# Exploring a nanobody against a phosphopantetheine-binding protein

The starting design is a 122-residue nanobody that sits against the helices and adjoining loops of a phosphopantetheine-binding protein from Actinomycetes. Every structure here, and every verdict on binding, comes from computation rather than measurement.

Target sequence: MAQNTEIGENTTSSTSSPDIGARVRDVVGSLVPGGRREVETGDQLTDLGFDSLGTLELAMALETEFDLGEVPEGQAVEMATVGDIEKLVSSLIGPTAAPGPQ

Starting nanobody: QVQLVESGGGLVQAGASLRLSCAASGSLFLLVNYDMGWYRQAPGKQRELVAAISSDGGSTNYADSVKGRFTISRDRAKNMVYLQMNSLKPEDTAVYYCNFEVSGSRGTYDSWGQGTQVTVSS

Computed backbone of the complex, before any changes:
């Protein structure tokens, strides 16, 4: 019997390198305590359930996703929202969209 | 995966000063609240806490033997922690280790540097 049932959809959401924000949101969503979910730029990390250890784990996953290296000199910033992370990751890989593997 | 690299150790005379540095690697430490500390171990002795500093820099703790002589500080933007050691004594001779610690509801993650030797001669 042919298995032609779609698993809902095709949600192929893998986006290539130019949309760093979407890639960041995907990594964050995959690590939300309690299970993967979609997240938005305005979401607060604490509202998603991240504590300091969870945030360290997120940081390590982002370093792997974007192949990040040494920490550049920068300001201490308050990391409250997913958008704050998007800005930080973008600043670490440069103003031009850097191609990262997924 | 967090790597710590100490520097600034050396051989000095009693009464001299040294400044140890600890660089924490990892591009995203700005996301994370973590505590740092300096420990030391002399030959044949147990490793002991020297100084610790909280993530926001507002809380410090010192071993009694170093109070008034050593100062821990941090530069969060550079992911650096420092130990200023003044009025060094031969008893301060040890390997000095940097420690990084993050706690959460599921437990604690910590990491240690490889150490830097401080030798204080009479």
């Amino acid at each position: 019997m042919a298995q032609n049932t779609e698993i809902g959809e095709n949600t192929t959401s893998s986006t290539s390198s130019p949309d760093i924000g979407a890639r960041v949101r995907d990594v964050v969503g995959s690590l939300v305590p309690g299970g993967r979910r979609e997240v938005e730029t305005g979401d607060q990390l604490t509202d998603l359930g991240f504590d300091s250890l969870g945030t360290l784990e997120l940081a390590m996953a982002l370093e792997t996703e974007f192949d990040l290296g040494e920490v550049p000199e920068g300001q201490a910033v308050e990391m409250a929202t997913v958008g704050d992370i998007e800005k930080l990751v973008s600043s670490l890989i440069g103003p031009t969209a850097a191609p990262g593997p997924q | 995966q967090v790597q710590l690299v100490e520097s600034g150790g050396g051989l000095v005379q009693a009464g001299a000063s040294l400044r140890l540095s600890c660089a924490a690697s990892g591009s995203l430490f700005l996301l994370v609240n973590y505590d740092m500390g300096w420990y030391r171990q002399a030959p044949g002795k147990q490793r002991e806490l020297v100084a610790a500093i909280s993530s926001d820099g507002g809380s410090t703790n010192y071993a009694d033997s170093v109070k008034g002589r050593f100062t821990i500080s941090r530069d969060r933007a550079k992911n650096m922690v420092y130990l200023q050691m003044n009025s060094l004594k031969p008893e301060d001779t040890a390997v000095y280790y940097c420690n990084f610690e993050v706690s959460g509801s599921r437990g604690t993650y910590d990491s240690w540097g490889q150490g830097t030797q401080v030798t204080v001669s009479s």

Residues are numbered sequentially along each chain, without an antibody numbering scheme.

In the binder's CDR1 loop, Leu28 and Leu31 settle into a hydrophobic patch that includes the target's Ala59, Leu62, Leu68, Met79 and Leu88. The binder's Ser27 and Leu28 also hydrogen-bond through their backbones to target Glu63. In CDR3, Val102 rests against the target's Ser52, Leu53 and Leu56, Ser105 hydrogen-bonds to target Asp51, and Arg106 forms a salt bridge with target Glu57.

Each step changes the binder and compares it with the reference, the best design so far.

## Leu31→Phe and Val32→Leu

Is this binder improved by Leu31→Phe with Val32→Leu? It appears not; predicted binding stays about the same.

Both CDR1 side chains grow but remain hydrophobic. Phe31 keeps the target's Met79 and Leu88 and trades Ala59 for Val77, while Leu32 keeps target Leu56 and loses Thr55. Binder Ser105 also loses a hydrogen bond to target Asp51. The extra bulk seems only to rearrange contacts, and the starting design remains the reference.

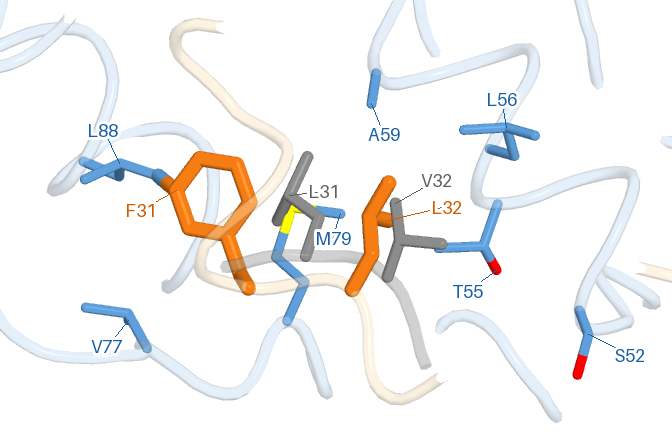
Leu31→Phe and Val32→Leu near the target's Leu56, Val77, Met79 and Leu88, with old side chains gray, new ones orange and target residues blue. Dashes in these pictures mark polar contacts in a single prediction; the text counts only contacts that most of the models share.

## Tyr109→Lys

Would Tyr109→Lys be considered an affinity-maturing change? No, it erodes predicted affinity.

This CDR3 tyrosine lies against target Leu56. The variant cannot be placed reliably, so its contacts are unknown, but a flexible, charged lysine is probably a poor substitute for a ring covering a leucine.

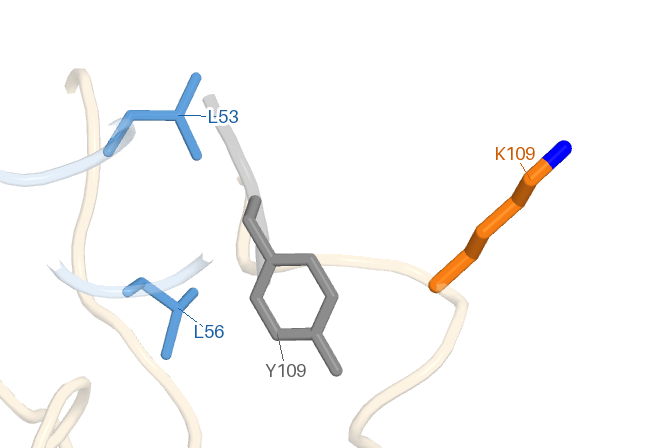
Tyr109→Lys laid onto the reference pose, beside the target's Leu53 and Leu56.

## Gly107→Phe

Is Gly107→Phe a better binder, a worse one, or equivalent? A far worse one, by prediction.

Gly107 in CDR3 only grazes target Leu53. A ring might seem a way to extend that contact, yet no dependable pose emerges. The loop may lack room, or need backbone angles that glycine adopts most easily.

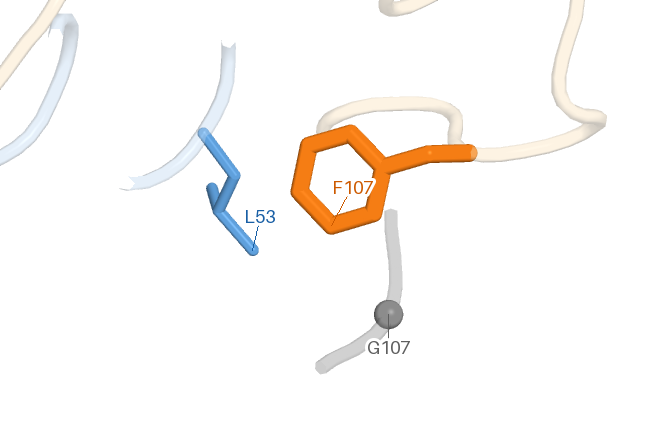
Gly107→Phe laid onto the reference pose, next to target Leu53.

## Asp35→Thr

Does binding get worse or better with Asp35→Thr? Better, the prediction says.

Neither residue at this CDR1 position touches the target steadily, but the pose shifts. Binder Phe29 gains target Val71 and binder Leu30 gains target Ala59, while binder Leu28 loses the target's Ala59, Leu62 and Leu68. The contacts do not readily explain the gain. Removing a negative charge may suit this acidic target, or threonine may reposition the loops. This variant becomes the reference.

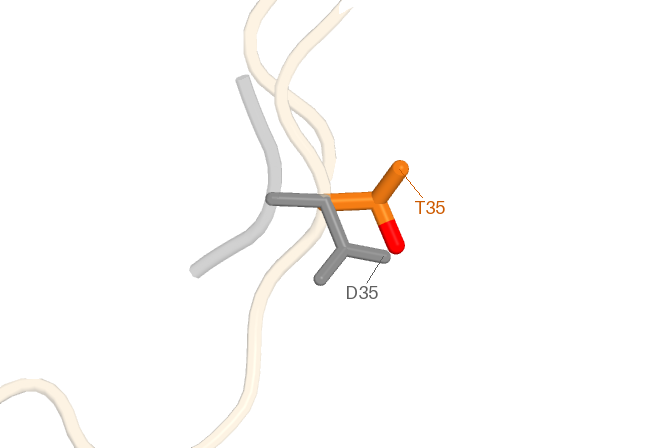
Asp35→Thr, with no target residue close enough to be drawn.

## Arg106→Asn

If we make Arg106→Asn, do we lose affinity? Yes, predicted affinity falls sharply.

Arginine reaches from CDR3 to pair with target Glu57. Asparagine is shorter and neutral, so it cannot form that salt bridge, which may be why the variant finds no convincing position on the target.

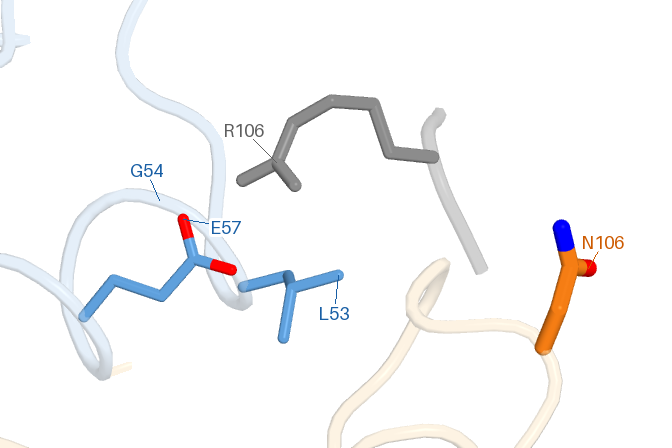
Arg106→Asn laid onto the reference pose, near the target's Leu53, Gly54 and Glu57.

## Gly107→Leu

Does Gly107→Leu improve the binder? It appears not; modelled binding worsens.

Leucine could in principle turn glycine's slight contact with target Leu53 into hydrophobic packing, but the pose becomes uncertain. As with phenylalanine, the loop seems to resist a bulky side chain here.

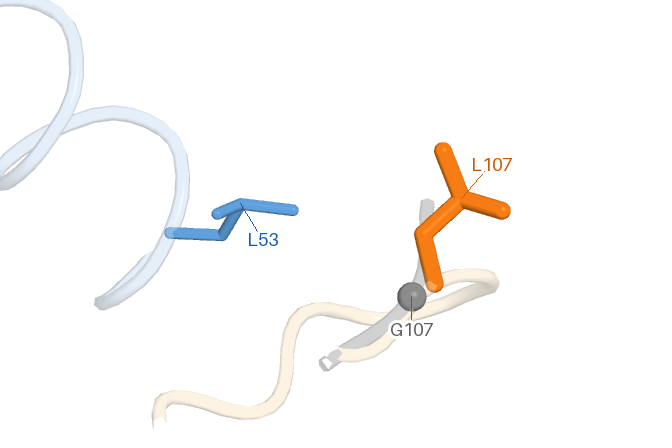
Gly107→Leu beside target Leu53.

## Arg106→Gly

Would Arg106→Gly count as affinity maturation? No, it severely erodes computed affinity.

Glycine removes the side chain that pairs with target Glu57 and probably loosens CDR3 too. No reliable pose remains. Taken with asparagine, this suggests that the salt bridge helps anchor the loop.

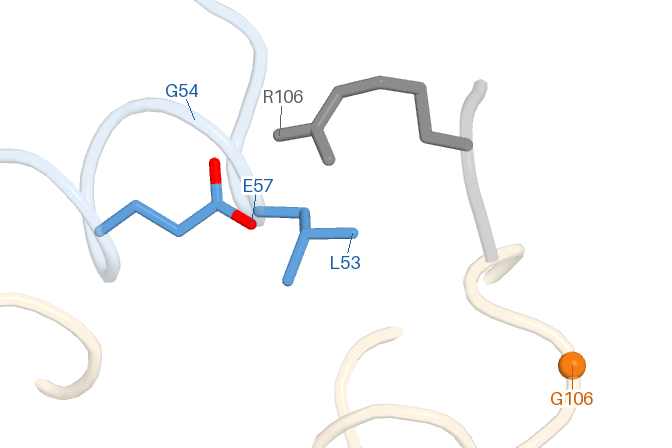
Arg106→Gly laid onto the reference pose, near the target's Leu53, Gly54 and Glu57.

## Val102→Leu

How does Val102→Leu compare: better, worse or equivalent? It is predicted to be a worse binder.

Val102 nestles among the target's Ser52, Leu53 and Leu56. Leucine is also hydrophobic, but is longer and branches farther from the backbone, and its placement is unresolved. Shape appears to matter here as well as hydrophobicity.

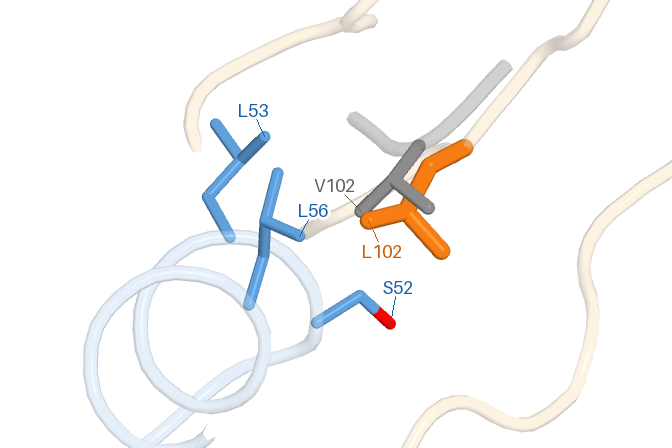
Val102→Leu among the target's Ser52, Leu53 and Leu56.

## Leu31→Val and Val102→Gln

Which way does binding go with Leu31→Val and Val102→Gln together? Most likely it gets much worse, according to the model.

In the current reference, both original residues touch target Leu56. One change shortens a hydrophobic side chain and the other puts a polar amide in a largely nonpolar spot. The variant has no trustworthy pose, and either change could be responsible.

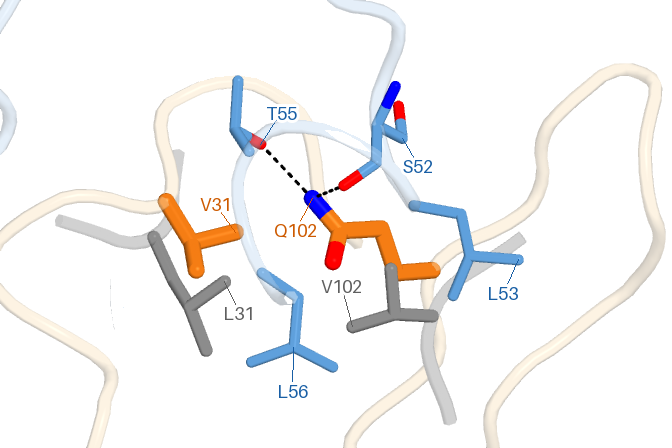
Leu31→Val and Val102→Gln near the target's Ser52, Leu53, Thr55 and Leu56.

## Val32→Leu and Val102→Leu

Do we lose affinity by combining Val32→Leu with Val102→Leu? Yes, it is expected to fall.

Binder Val32 now only brushes target Glu78, while Val102 meets the target's Ser52, Leu53 and Leu56. With both enlarged, the pose is uncertain. Leu102 is already unfavorable alone, so it could account for the loss, and Leu32 offers no evident rescue.

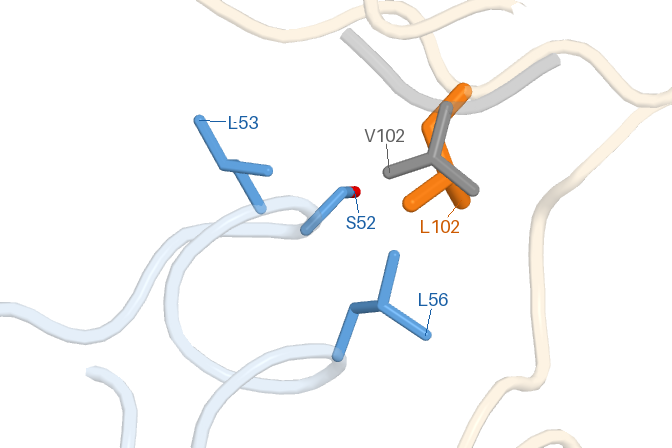
Val102→Leu, one of the paired changes, with the target's Ser52, Leu53 and Leu56.

## Ser103→Pro

Is the binder improved by Ser103→Pro? It appears not; predicted binding is far weaker.

Ser103 in CDR3 makes only glancing contact with the target's Ser52 and Leu53, so lost contacts explain little. Proline restricts the backbone and removes its amide hydrogen, which could distort the loop. The variant cannot be positioned with confidence.

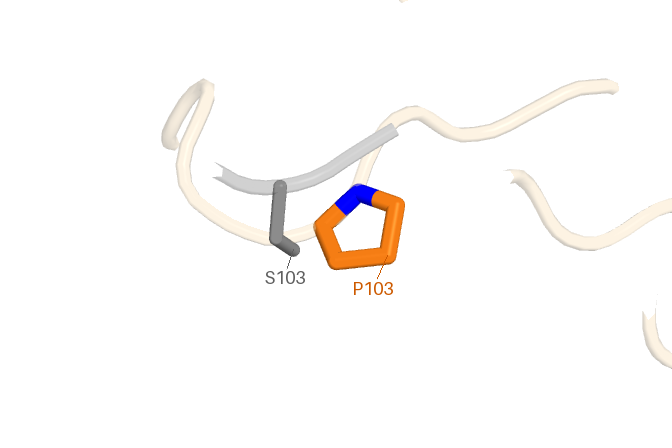
Ser103→Pro, with no target residue near enough to appear.

## Ser103→Glu

Is Ser103→Glu an affinity-maturing change? No, modelled affinity drops steeply.

Glutamate puts a longer, charged side chain where serine skims the target's Ser52 and Leu53, and again no pose is dependable. Repulsion from nearby target Asp51 is possible, but the proline result suggests a broader need for a small, adaptable residue.

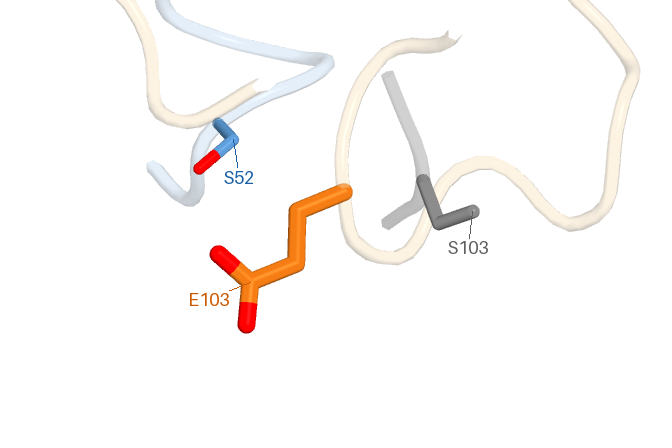
Ser103→Glu laid onto the reference pose, beside target Ser52.

## Val102→Phe

Does Val102→Phe give a better, worse or equivalent binder? A much worse binder, in the prediction.

The ring is considerably larger than the valine that fits against the target's Ser52, Leu53 and Leu56, and the variant fails to settle into a clear pose. That it fares worse than leucine points to limited space.

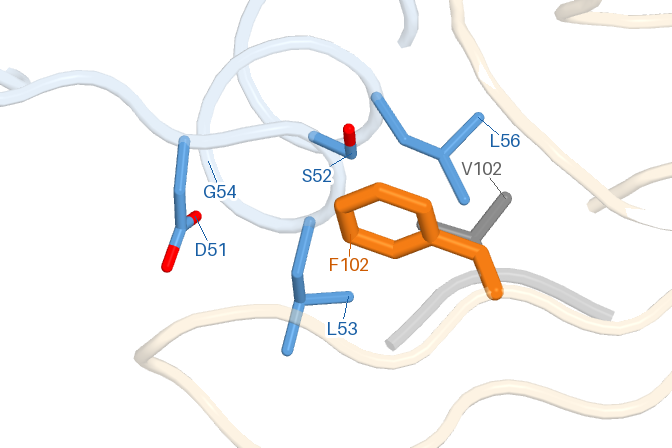
Val102→Phe laid onto the reference pose, near the target's Asp51, Ser52, Leu53 and Leu56.

## Arg106→His

Will binding be better or worse with Arg106→His? Far worse, the computation indicates.

Histidine is shorter than arginine and mostly uncharged at neutral pH, making it a weak partner for target Glu57. Its pose is unresolved. Like asparagine and glycine, it lacks both the reach and the steady positive charge that this position seems to need.

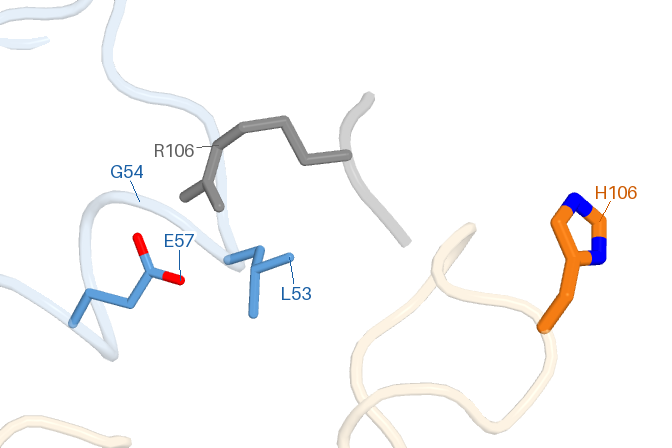
Arg106→His laid onto the reference pose, near the target's Leu53, Gly54 and Glu57.

## Ser27→Arg and Phe29→Val

If we make Ser27→Arg and Phe29→Val, do we lose affinity? No, we are predicted to gain it.

The pose shifts around these CDR1 positions. Ser27 touches target Ala59 and hydrogen-bonds to Glu63, whereas Arg27 lies against the target's Glu63 and Gly69 and bonds to the backbone of Leu68. Phe29 contacts the target's Ala59, Val71 and Leu88, whereas Val29 meets Leu56 and Met60 and makes a backbone hydrogen bond to Glu63.

Binder Leu28 regains the target's Ala59 and Leu62 and bonds through its backbone to Glu63, though binder Leu30 loses target Ala59. The loop seems better seated along the helix, but this step alone cannot divide the credit. Both changes enter the reference.

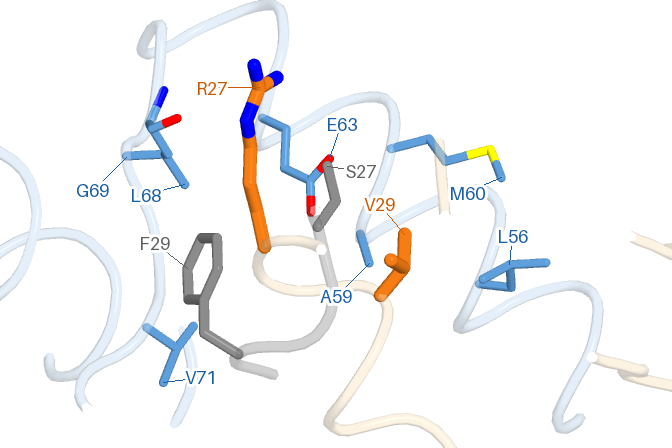
Ser27→Arg and Phe29→Val, with the old binder laid onto the new pose, near the target's Leu56, Met60, Glu63 and Leu68.

## Arg27→Ser

Is this binder improved by Arg27→Ser? It appears so; predicted binding strengthens.

Serine gives up arginine's hydrogen bond to the backbone of target Leu68 and bonds to that of Gly69. It stays against target Glu63 and adds a backbone hydrogen bond to it, so a short polar residue seems to fit this edge better.

This variant becomes the reference. It differs from the Asp35→Thr design only by Phe29→Val, which can therefore take the credit for the net gain.

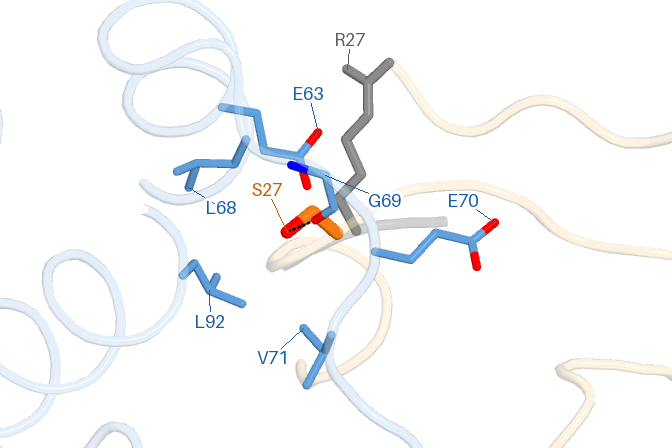
Arg27→Ser near the target's Glu63, Leu68 and Gly69.

## Gly104→Trp

Would Gly104→Trp mature affinity? No, it greatly erodes predicted affinity.

Gly104 in CDR3 lightly touches the target's Asp51 and Leu53. With tryptophan there, no reliable pose is found. The large ring may crowd the target or reshape the turn that presents binder Ser105 and Arg106.

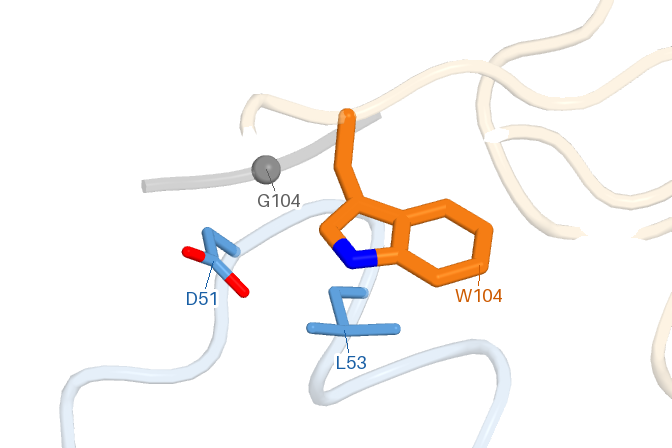
Gly104→Trp beside the target's Asp51 and Leu53.

## Gly107→Thr

Is Gly107→Thr better, worse or equivalent? Worse, as modelled.

Threonine grazes target Leu53 just as glycine does, but binder Ser105 loses a hydrogen bond to target Asp51, and binder Arg106 loses its salt bridge to target Glu57. Since phenylalanine and leucine also weaken predicted binding, glycine probably allows the loop shape that aligns these neighbors.

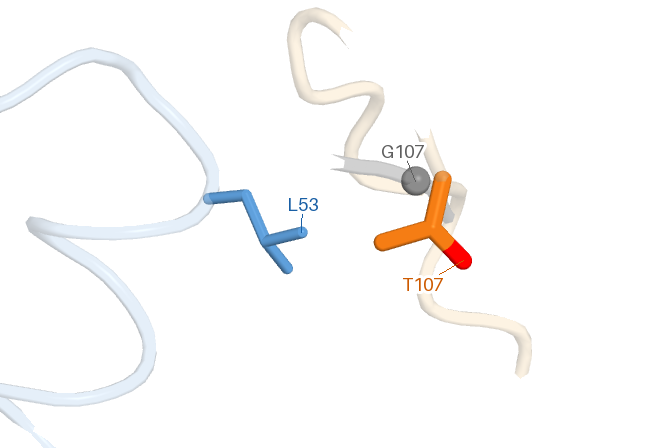
Gly107→Thr next to target Leu53.

## Val32→Leu and Val102→Glu

Does binding get worse or better with Val32→Leu and Val102→Glu? Much worse, by the model's estimate.

Both valines touch the target's Ser52 and Leu56. Leu32 leaves them, keeping target Thr55 and reaching Met79. Glu102 hydrogen-bonds to target Ser52 and keeps Leu56, but loses Leu53.

Binder Ser27 exchanges its earlier contacts with the target's Glu63 and Gly69 for a different hydrogen bond to Glu63. Binder Leu31 gains a backbone hydrogen bond with target Val77, and binder Arg76 meets target Ala76. These gains evidently do not compensate. A negative charge beside the target's leucines is a plausible cost, though neither change is isolated here.

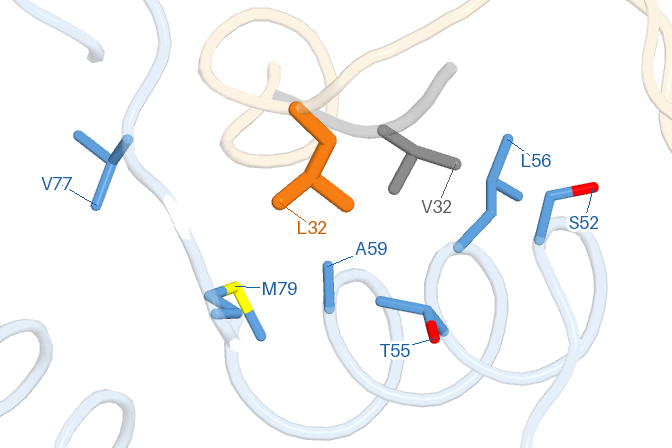
Val32→Leu, one of the paired changes, near the target's Ser52, Thr55, Leu56 and Met79.

## What this target wants from a binder

The best design overall carries just Phe29→Val and Asp35→Thr. It is predicted to bind far better than the start, with moderate confidence in the modelled interface.

Final nanobody: QVQLVESGGGLVQAGASLRLSCAASGSLVLLVNYTMGWYRQAPGKQRELVAAISSDGGSTNYADSVKGRFTISRDRAKNMVYLQMNSLKPEDTAVYYCNFEVSGSRGTYDSWGQGTQVTVSS

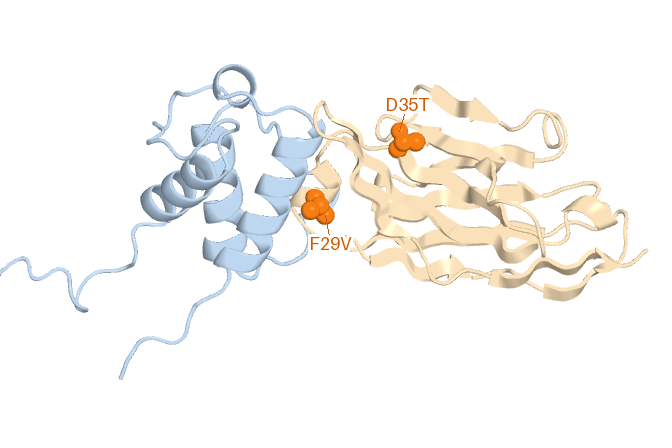
The whole final complex, with the target pale blue, the binder pale orange and side chains that differ from the start as orange spheres.

In CDR1, the predictions favor hydrophobic side chains backed by hydrogen bonds. Binder Leu28 and Leu31 cover the patch around target Leu88, Val29 lies against the target's Leu56, Ala59 and Met60, and Val32 meets the target's Ser52, Thr55 and Leu56. The backbones of binder residues 27 to 29 all bond to target Glu63. Serine is preferred to arginine at 27, valine to phenylalanine at 29, and threonine to aspartate at 35, despite that position's lack of steady contact.

In CDR3, they favor compact Val102 against the target's Leu53 and Leu56, aromatic Tyr109 over the target's Leu56 and Met60, and long, positive Arg106 for target Glu57. Binder Ser105 hydrogen-bonds to target Asp51, though it was never varied.

The predictions argue against enlarging binder position 102 and, less certainly, against making it polar. They also disfavor replacing Arg106 with a shorter, neutral residue or Tyr109 with lysine. The binder's Ser103, Gly104 and Gly107 are best left alone: they hardly touch the target, yet every replacement tried lowers predicted binding, probably because they shape the loop.